Replacements in an antibody Fv against an Acaryochloris DUF4189 protein

A helical lysine, with an arginine one turn away and a tyrosine next door, marked this site on a DUF4189 domain-containing protein from Acaryochloris. Tyrosine-rich strands lay alongside. All structures and binding effects here came from computation, with nothing measured.

Target: MFHSKISQVLIATMFSVPAVGLVGAQNALANANYGAMAYSVSTGSHGYSYDYTTPQEATNVAIRFCEKYAKTGDCKSLVVFKNGCGALARASDYSAGSGWGVDRATAESYALQSCQKYGPNCKVVSWVCTSR

Starting Fv: VH: EVKLHQSGAELVNPGASVKISCKAPGYTKRWPYIEWVKQRPGHGLEWIGEIDTRSGDINYNEKFKDKATFTADTSSNTAYMQLSSLTSDDSAVYYCAKEDADYWGQGTTVTVSS VL: DIELTQSPSSMYASLGERVTITCKASQDEHSYVNWFQQKPGKSPKTLIYHKAELDDGVPSRFSGSGSGQDYSLIISSLEFEDMGIYYCLQPNHRYDTFGGGTKLELK

Backbone model:
């Protein structure tokens, strides 16, 4: 088996176009809301964050949360999103994928599609949404 | 192998402050957080918060943000928690823990006299 | 906010008995639940982290299961050294939440 055990879906973070139309109608809040999801390939652990004011803070919190379980220092952000939902899927060999979108179902679908490129038996292990 | 050593028991008056120390081995390479946990007699465990002993970043449980103050001294590998404006509700055993509660200190009993 | 409800709050069990302790989260945080044991007069000790993974030195009679809002700690055959209080913990991105504890005593 020569396939990567981990996938990072930077392309999935580019799916902002569908979310802009719907999120704009749903998000009347004064402040932008950022979230992130992080993953450790060596342990299969994950972490998340939501409702932070900057993408840097959201990313840092998600990594810190991931390291509470991983304890390896290899946690890294797989997705950062704004005014929407993010999701993480994990394969049985600890390969992973992520995605984001306007709602949970979209984020989970993209996470599964991403994960399935790299590993078997992908399951969504986590999802979070910003407040709306 | 990683052992955390806490300062000894404290008997204090209401309204006073107390500062509890937690000394870790000098090896904090992977994950530098020290967590603090409260346990009142006959009650469960309650998370107070955590401090990154290298950067100084702190995350308090909102319930304790006006009660507890975390500091750290990297040169001595010691974390501190100060409890202020003590009342009888603050009488408890306080633990420090490392690496998300994998390693615990022996506990410090604080008794606030009536 | 997240609450963890452990059941039962206390129980008596006989040596060799199968024991199940449950932990129910007030909402699905898509997170892990850790389990800790605290013997009388001692600091807590980690049993299970990362959902179901046993910590080093923990006997194989301990196992964890569950997902979503419902989690269990199982002791397949109770031994004398297993007496104590058991706690679940669920971290989230802002704070950690402990369950109320389950006191396990010999019958």
């Amino acid at each position: 088996m020569f396939h990567s055990k981990i996938s990072q879906v930077l392309i999935a973070t580019m799916f902002s176009v569908p979310a802009v139309g719907l999120v704009g109608a749903q998000n009347a809040l004064a402040n932008a809301n950022y979230g992130a999801m992080a993953y450790s390939v060596s342990t299969g652990s994950h972490g998340y964050s939501y409702d932070y004011t900057t993408p840097q803070e959201a990313t840092n919190v998600a990594i810190r949360f991931c390291e509470k379980y991983a304890k390896t220092g290899d946690c890294k952000s797989l997705v950062v999103f704004k005014n929407g939902c993010g999701a993480l899927a994990r394969a049985s060999d600890y390969s992973a994928g992520s995605g984001w979108g306007v709602d949970r179902a979209t984020a989970e679908s993209y996470a599964l599609q991403s994960c399935q490129k790299y590993g078997p038996n992908c399951k969504v292990v986590s999802w979070v949404c910003t407040s709306r | 192998e990683v052992k955390l050593h806490q300062s000894g028991a404290e008997l204090v008056n209401p309204g006073a402050s107390v500062k509890i120390s937690c000394k870790a081995p000098g090896y904090t390479k992977r994950w530098p957080y020290i967590e603090w946990v409260k346990q009142r007699p006959g009650h469960g465990l309650e998370w107070i918060g955590e401090i990154d002993t290298r950067s100084g970043d702190i995350n308090y449980n909102e319930k304790f943000k006006d009660k507890a103050t975390f500091t750290a001294d990297t040169s001595s590998n010691t974390a501190y928690m100060q409890l202020s404006s003590l009342t009888s509700d603050d009488s408890a055993v306080y633990y420090c823990a490392k690496e998300d509660a994998d390693y615990w200190g022996q506990g410090t009993t604080v008794t606030v006299s009536s | 906010d997240i609450e963890l409800t452990q059941s039962p709050s206390s129980m008596y069990a006989s040596l060799g008995e199968r024991v199940t302790i449950t932990c129910k989260a007030s909402q699905d945080e898509h997170s892990y639940v850790n389990w800790f044991q605290q013997k009388p007069g001692k600091s807590p000790k980690t049993l299970i982290y990362h959902k179901a993974e046993l910590d080093d030195g923990v006997p194989s009679r301990f196992s964890g299961s569950g997902s979503g809002q419902d989690y269990s700690l199982i002791i397949s055959s109770l031994e004398f050294e297993d007496m104590g209080i058991y706690y679940c913990l669920q971290p989230n991105h802002r704070y950690d939440t402990f369950g109320g504890g389950t006191k396990l005593e010999l019958k």

Numbering is sequential along each chain, and antibody residues are marked heavy-chain or light-chain. Initially, heavy-chain E50 and light-chain D96 paired with that lysine, target K68, while CDR-L1 and CDR-L3 lay against the strands. Each design was built on, and compared with, the best design so far.

Design 1 combined light-chain H30I and R94Y. The CDR-L1 histidine had touched target H46, S126 and W127, and the CDR-L3 arginine had hydrogen-bonded to the target Y50 backbone and leaned on target Y52. Bottom line on the pair: much poorer predicted binding. No reliable pose emerged, so neither replacement could be blamed individually.

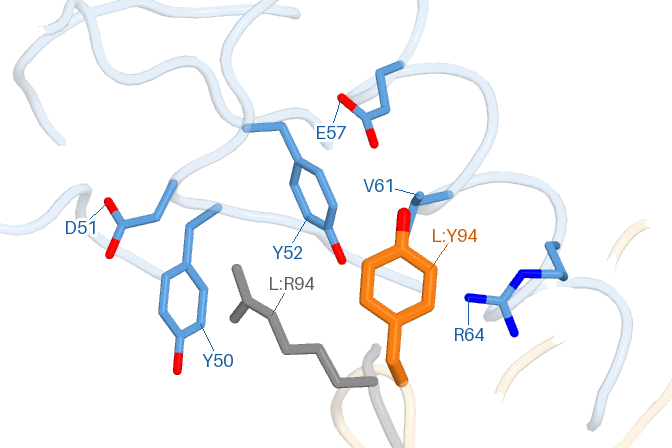
Light-chain R94Y overlaid on the earlier pose near target Y50, D51 and Y52, with the old side chain gray, the new one orange and target residues blue. These views use one predicted model apiece and draw its polar contacts as dashes; the discussion ignores those that don't recur across predictions.

Design 2 made heavy-chain D102N with light-chain Y49H and D96G. The aspartates had formed salt bridges with target K71 and K68, respectively, and the framework tyrosine had grazed target Y69. The predicted outcome for target engagement was a large loss. The complex could not be placed confidently, but removing two partners for lysines was a plausible cause.

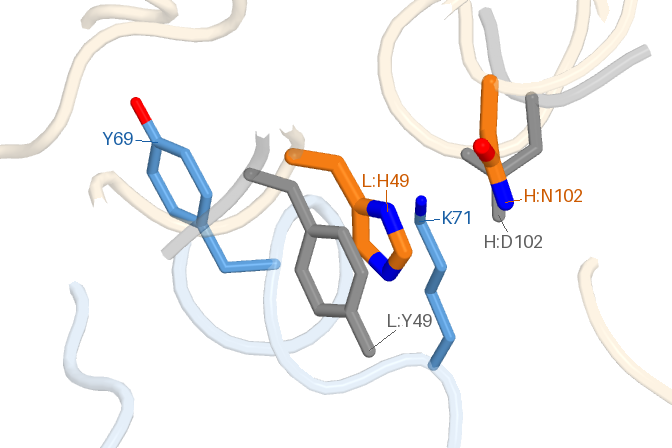
Light-chain Y49H and heavy-chain D102N overlaid on the earlier pose, with target Y69 and K71.

Design 3 carried light-chain E29M, S31D and R94L. E29 had hydrogen-bonded to target Y48, S31 had brushed target Y48, F65 and Y69, and R94 had held target Y50 and Y52. This binder underperformed the starting design in the prediction. Again the pose was uncertain, although methionine and leucine side chains could not have supplied the old hydrogen bonds.

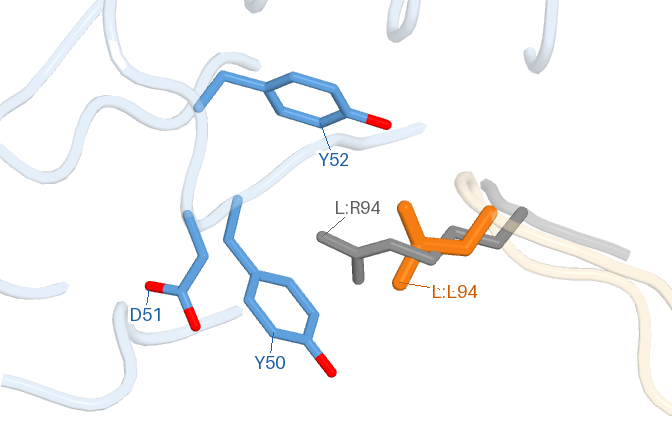
Light-chain R94L with target Y50, D51 and Y52.

Design 4 brought heavy-chain K29N and D100P together with light-chain E29R and N92D. Heavy-chain K29 had no steady contact and D100 lay against target K68, while light-chain E29 bonded to target Y48 and N92 skimmed Y48 and F65. The predicted call was enhanced binding, and all four were kept. In a shifted pose, light-chain R29 reached target Y50, S126 and W127, and light-chain D92 hydrogen-bonded to target Y48. Heavy-chain N29 and P100 made little or no contact. New salt bridges joined heavy-chain E35 to target K68 and light-chain D28 to target R104, so the gain may have reflected the whole repositioning.

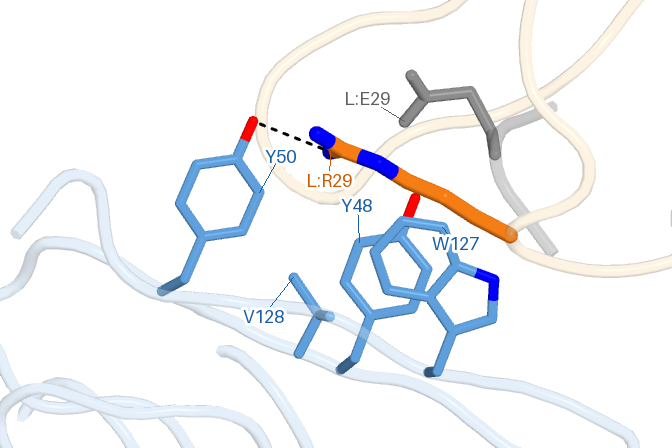
Light-chain E29R with target Y48, Y50, W127 and V128.

Design 5 tried heavy-chain S55R and D57E, at CDR-H2 positions without steady contacts. The variant was predicted to bind about equally well and was not kept. Heavy-chain E57 gained a salt bridge with target R64, while R55 found no partner. An exposed ion pair may have barely repaid the cost of displacing water.

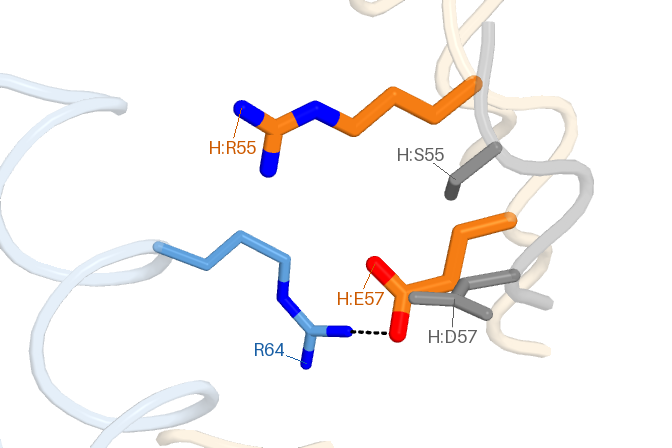
Heavy-chain D57E and S55R with target R64.

Design 6 made light-chain P91E and H93P in CDR-L3. The proline had rested on target F65 and Y69, and the histidine had contacted target Y48, S49, Y50, Y52 and F65. Per the modelling, the pair appeared to boost binding, and both were carried forward. Light-chain E91 stayed against target F65, hydrogen-bonded to Y69 and formed a salt bridge with K68, which light-chain D96 released. Light-chain P93 nestled against target Y48, Y50 and F65, and both its neighbours gained hydrogen bonds to Y50. The glutamate probably suited this junction of charge and aromatic rings, while proline may have steadied the loop.

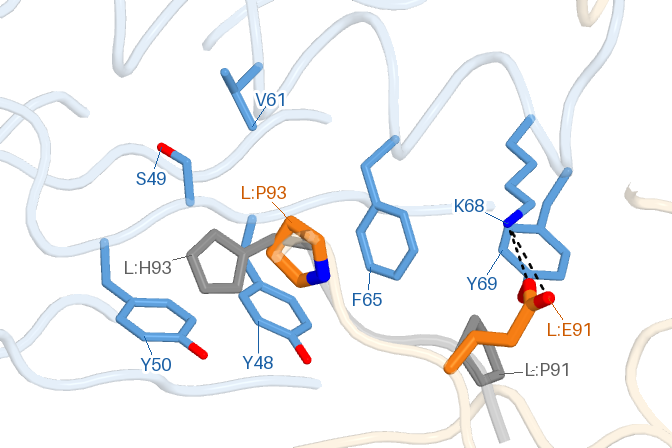
Light-chain H93P and P91E with target Y48, Y50, F65, K68 and Y69.

Design 7 paired light-chain D28Y and R94V. D28 had bridged to target R104 and bonded to W127, while R94 had bonded to the backbone of target Y50 and D51 and lain along Y50 and Y52. The bottom line was far poorer predicted binding. No trustworthy pose remained, perhaps because both loops had lost a charged anchor.

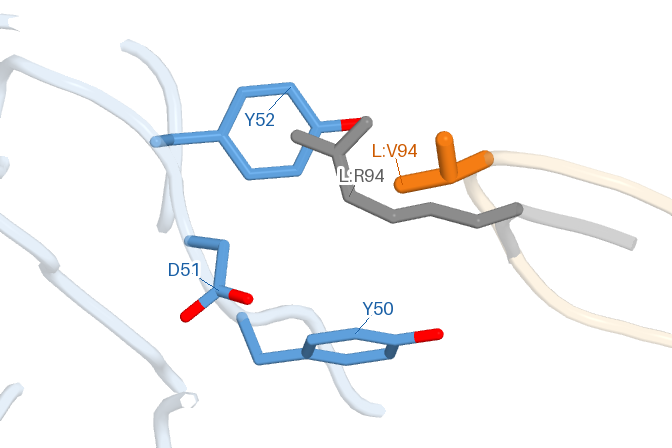
Light-chain R94V with target Y50, D51 and Y52.

Design 8 combined light-chain Y49H, D92T and R94K. Y49 had by then hydrogen-bonded to the backbone of target K68 and Y69, D92 to target Y48 and Y50, and R94 to the backbone of target Y50 and D51. The computed outcome was a loss of engagement. The histidine lost contact and the threonine only grazed target Y48 and F65, whereas the lysine preserved most of the arginine's contacts. That pointed tentatively to the first two replacements.

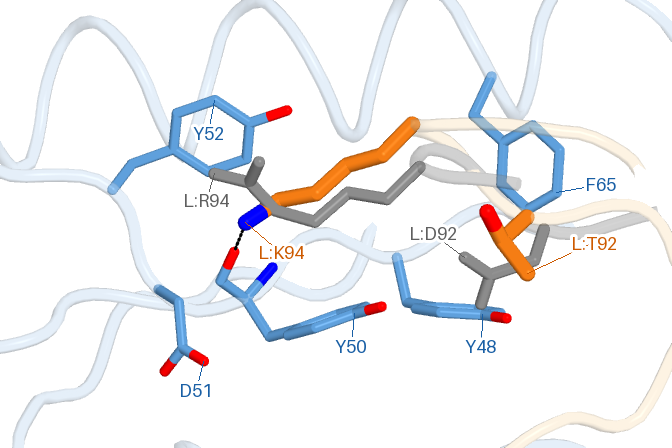
Light-chain R94K and D92T with target Y48, Y50, D51, Y52 and F65.

Design 9 made heavy-chain R30W with light-chain H30Y and D92E. The arginine had bonded to the target K71 backbone, the histidine had no steady contact at this stage, and the aspartate linked target Y48 and Y50. This binder was predicted to fall far short of the best design so far. The tryptophan touched target K71 without the hydrogen bond, and the tyrosine scarcely reached target Y48 and W127. The glutamate bonded only to target Y50, and light-chain P93 and R94 no longer packed against that ring. The longer acid may have disturbed the fit of CDR-L3.

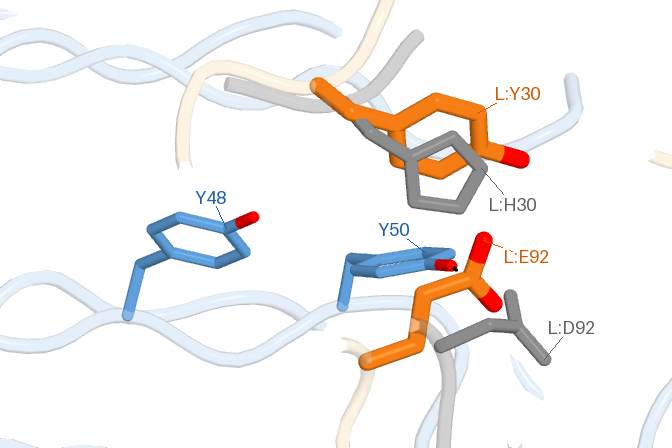
Light-chain H30Y and D92E with target Y48 and Y50, the old binder overlaid on the new pose.

Design 10 introduced heavy-chain P100W and light-chain P93Y. The CDR-H3 proline had touched target K71, and the CDR-L3 proline target Y48, Y50 and F65. The predicted call was sharply reduced binding. Without a dependable pose, crowding by the large rings and altered loop shapes remained only guesses.

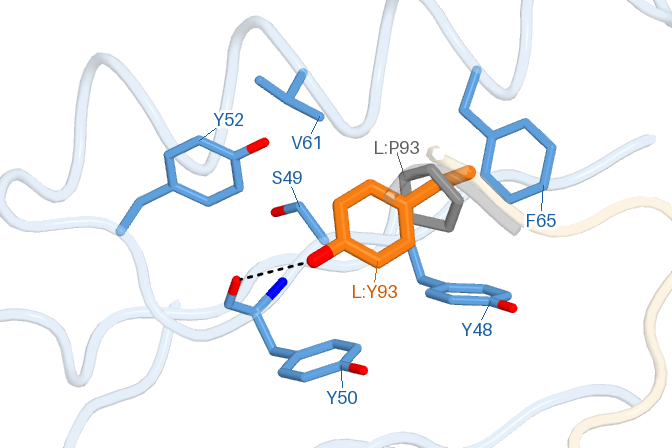
Light-chain P93Y with target Y48, Y50, Y52 and F65.

Design 11 paired heavy-chain W31Y with light-chain R94K. The CDR-H1 tryptophan had lain on target R64 and K68, and the arginine still held target Y50, D51 and Y52. Predicted binding was about the same, so neither was adopted here. The tyrosine covered target E67, K68 and K71, and the lysine stayed against target Y50 and Y52 without the backbone hydrogen bonds. Similar side chains seemed tolerable at both positions.

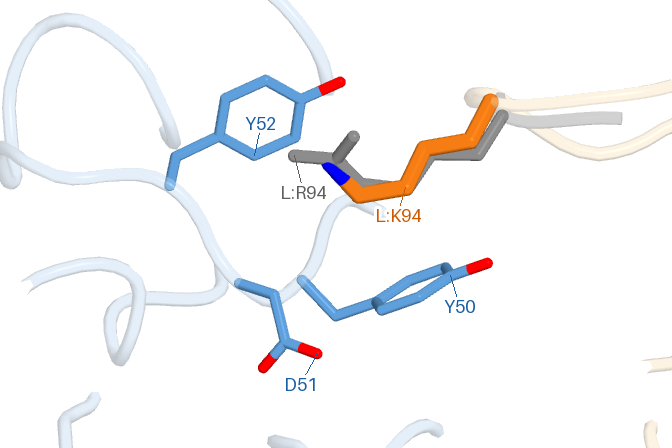
Light-chain R94K with target Y50, D51 and Y52.

Design 12 made heavy-chain D52Y and A101D with light-chain R94K. The aspartate had barely reached target R64, the alanine had no steady contact, and the arginine engaged target Y50, D51 and Y52. In the computation, the trio appeared to strengthen binding, and it was kept. Heavy-chain Y52 packed against target R64, heavy-chain D101 formed a salt bridge with target K71, and the lysine reproduced the arginine's contacts. The heavy-chain pair was the likelier source of the gain, since aromatic rings suit arginine and acids suit lysine, though neither was tested alone.

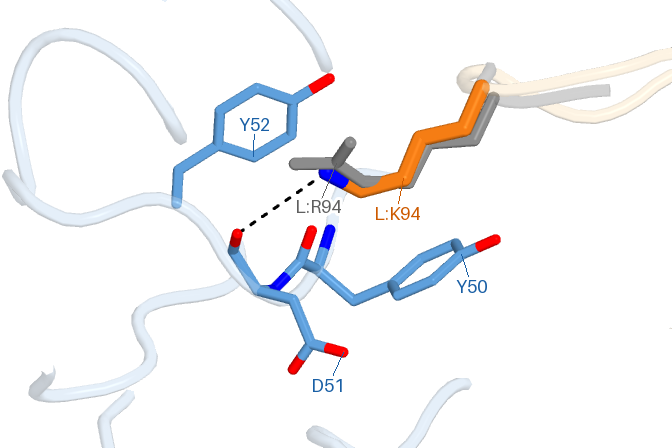
Light-chain R94K beside target Y50, D51 and Y52.

Design 13 carried heavy-chain W31G, S55T and G56L. The tryptophan had rested on target E67, the serine had brushed target R64, and the glycine had no steady contact. Bottom line on these: poorer predicted binding. None of the new residues held the target, and light-chain N34 lost its hydrogen bond to target Y69. Losing the ring's surface probably contributed.

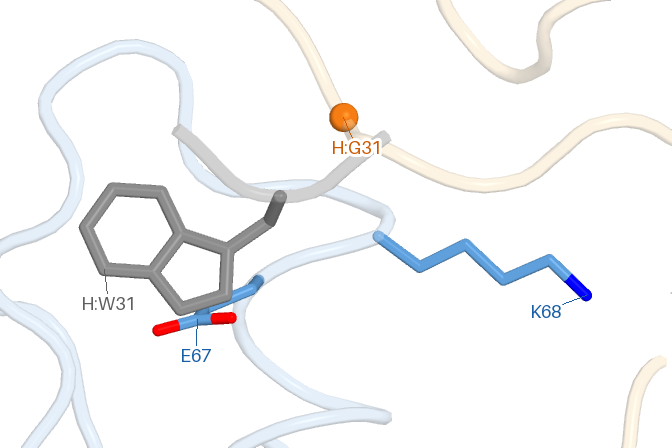
Heavy-chain W31G with target E67 and K68, the old binder overlaid on the new pose.

Design 14 combined heavy-chain W31G with light-chain K51T. The tryptophan had covered target E67, while the CDR-L2 lysine had no lasting contact. The predicted outcome was weaker engagement. Neither new residue made steady contact, and light-chain S31 and D92 lost hydrogen bonds to target Y48, although light-chain Y32 gained some to target H46 and G47. Two declines sharing the glycine suggested, without proving, that the ring mattered.

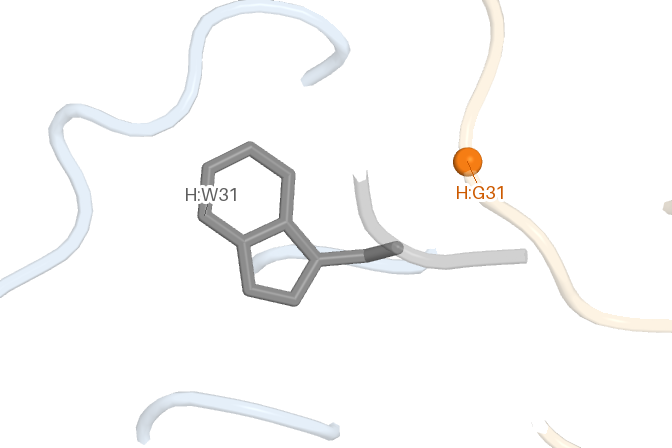
Heavy-chain W31G, with the old binder overlaid on the new pose and no target residue close enough to draw.

Design 12 was the overall best, combining replacements from designs 4, 6 and 12. Its predicted binding was far better than at the start, with moderate confidence in the interface.

Final Fv: VH: EVKLHQSGAELVNPGASVKISCKAPGYTNRWPYIEWVKQRPGHGLEWIGEIYTRSGDINYNEKFKDKATFTADTSSNTAYMQLSSLTSDDSAVYYCAKEPDDYWGQGTTVTVSS VL: DIELTQSPSSMYASLGERVTITCKASQDRHSYVNWFQQKPGKSPKTLIYHKAELDDGVPSRFSGSGSGQDYSLIISSLEFEDMGIYYCLQEDPKYDTFGGGTKLELK

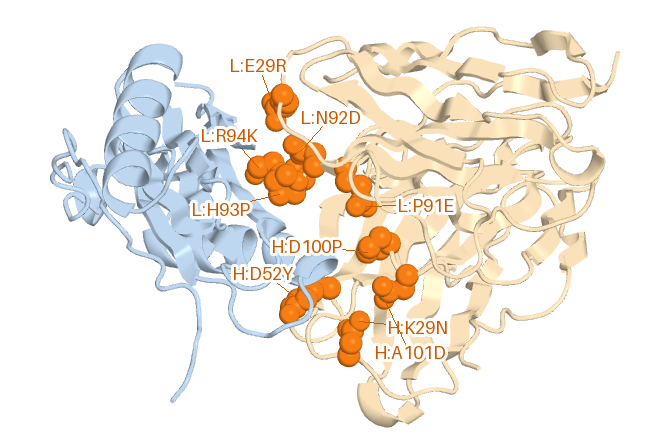
The final complex, with the target pale blue, the binder pale orange and side chains that differ from the start shown as orange spheres.

The predictions favored acids facing the target's basic residues: heavy-chain E35 and E50 plus light-chain E91 around K68, heavy-chain D101 at K71, and light-chain D28 at R104. They also favored aromatic cover for the helix, with heavy-chain Y33 and Y52 on target R64, tryptophan or tyrosine at heavy-chain 31, and light-chain Y32 and Y49 on target Y69. Against target Y48, Y50, Y52 and F65, the preferred CDR-L3 had a short acid at 92, proline at 93 and lysine or arginine at 94.

Since replacements always came in groups, the warnings were tentative. The predictions argued against uncharged residues at light-chain 94, threonine or glutamate at light-chain 92, bulky rings replacing light-chain P93 and heavy-chain P100, and glycine at heavy-chain 31.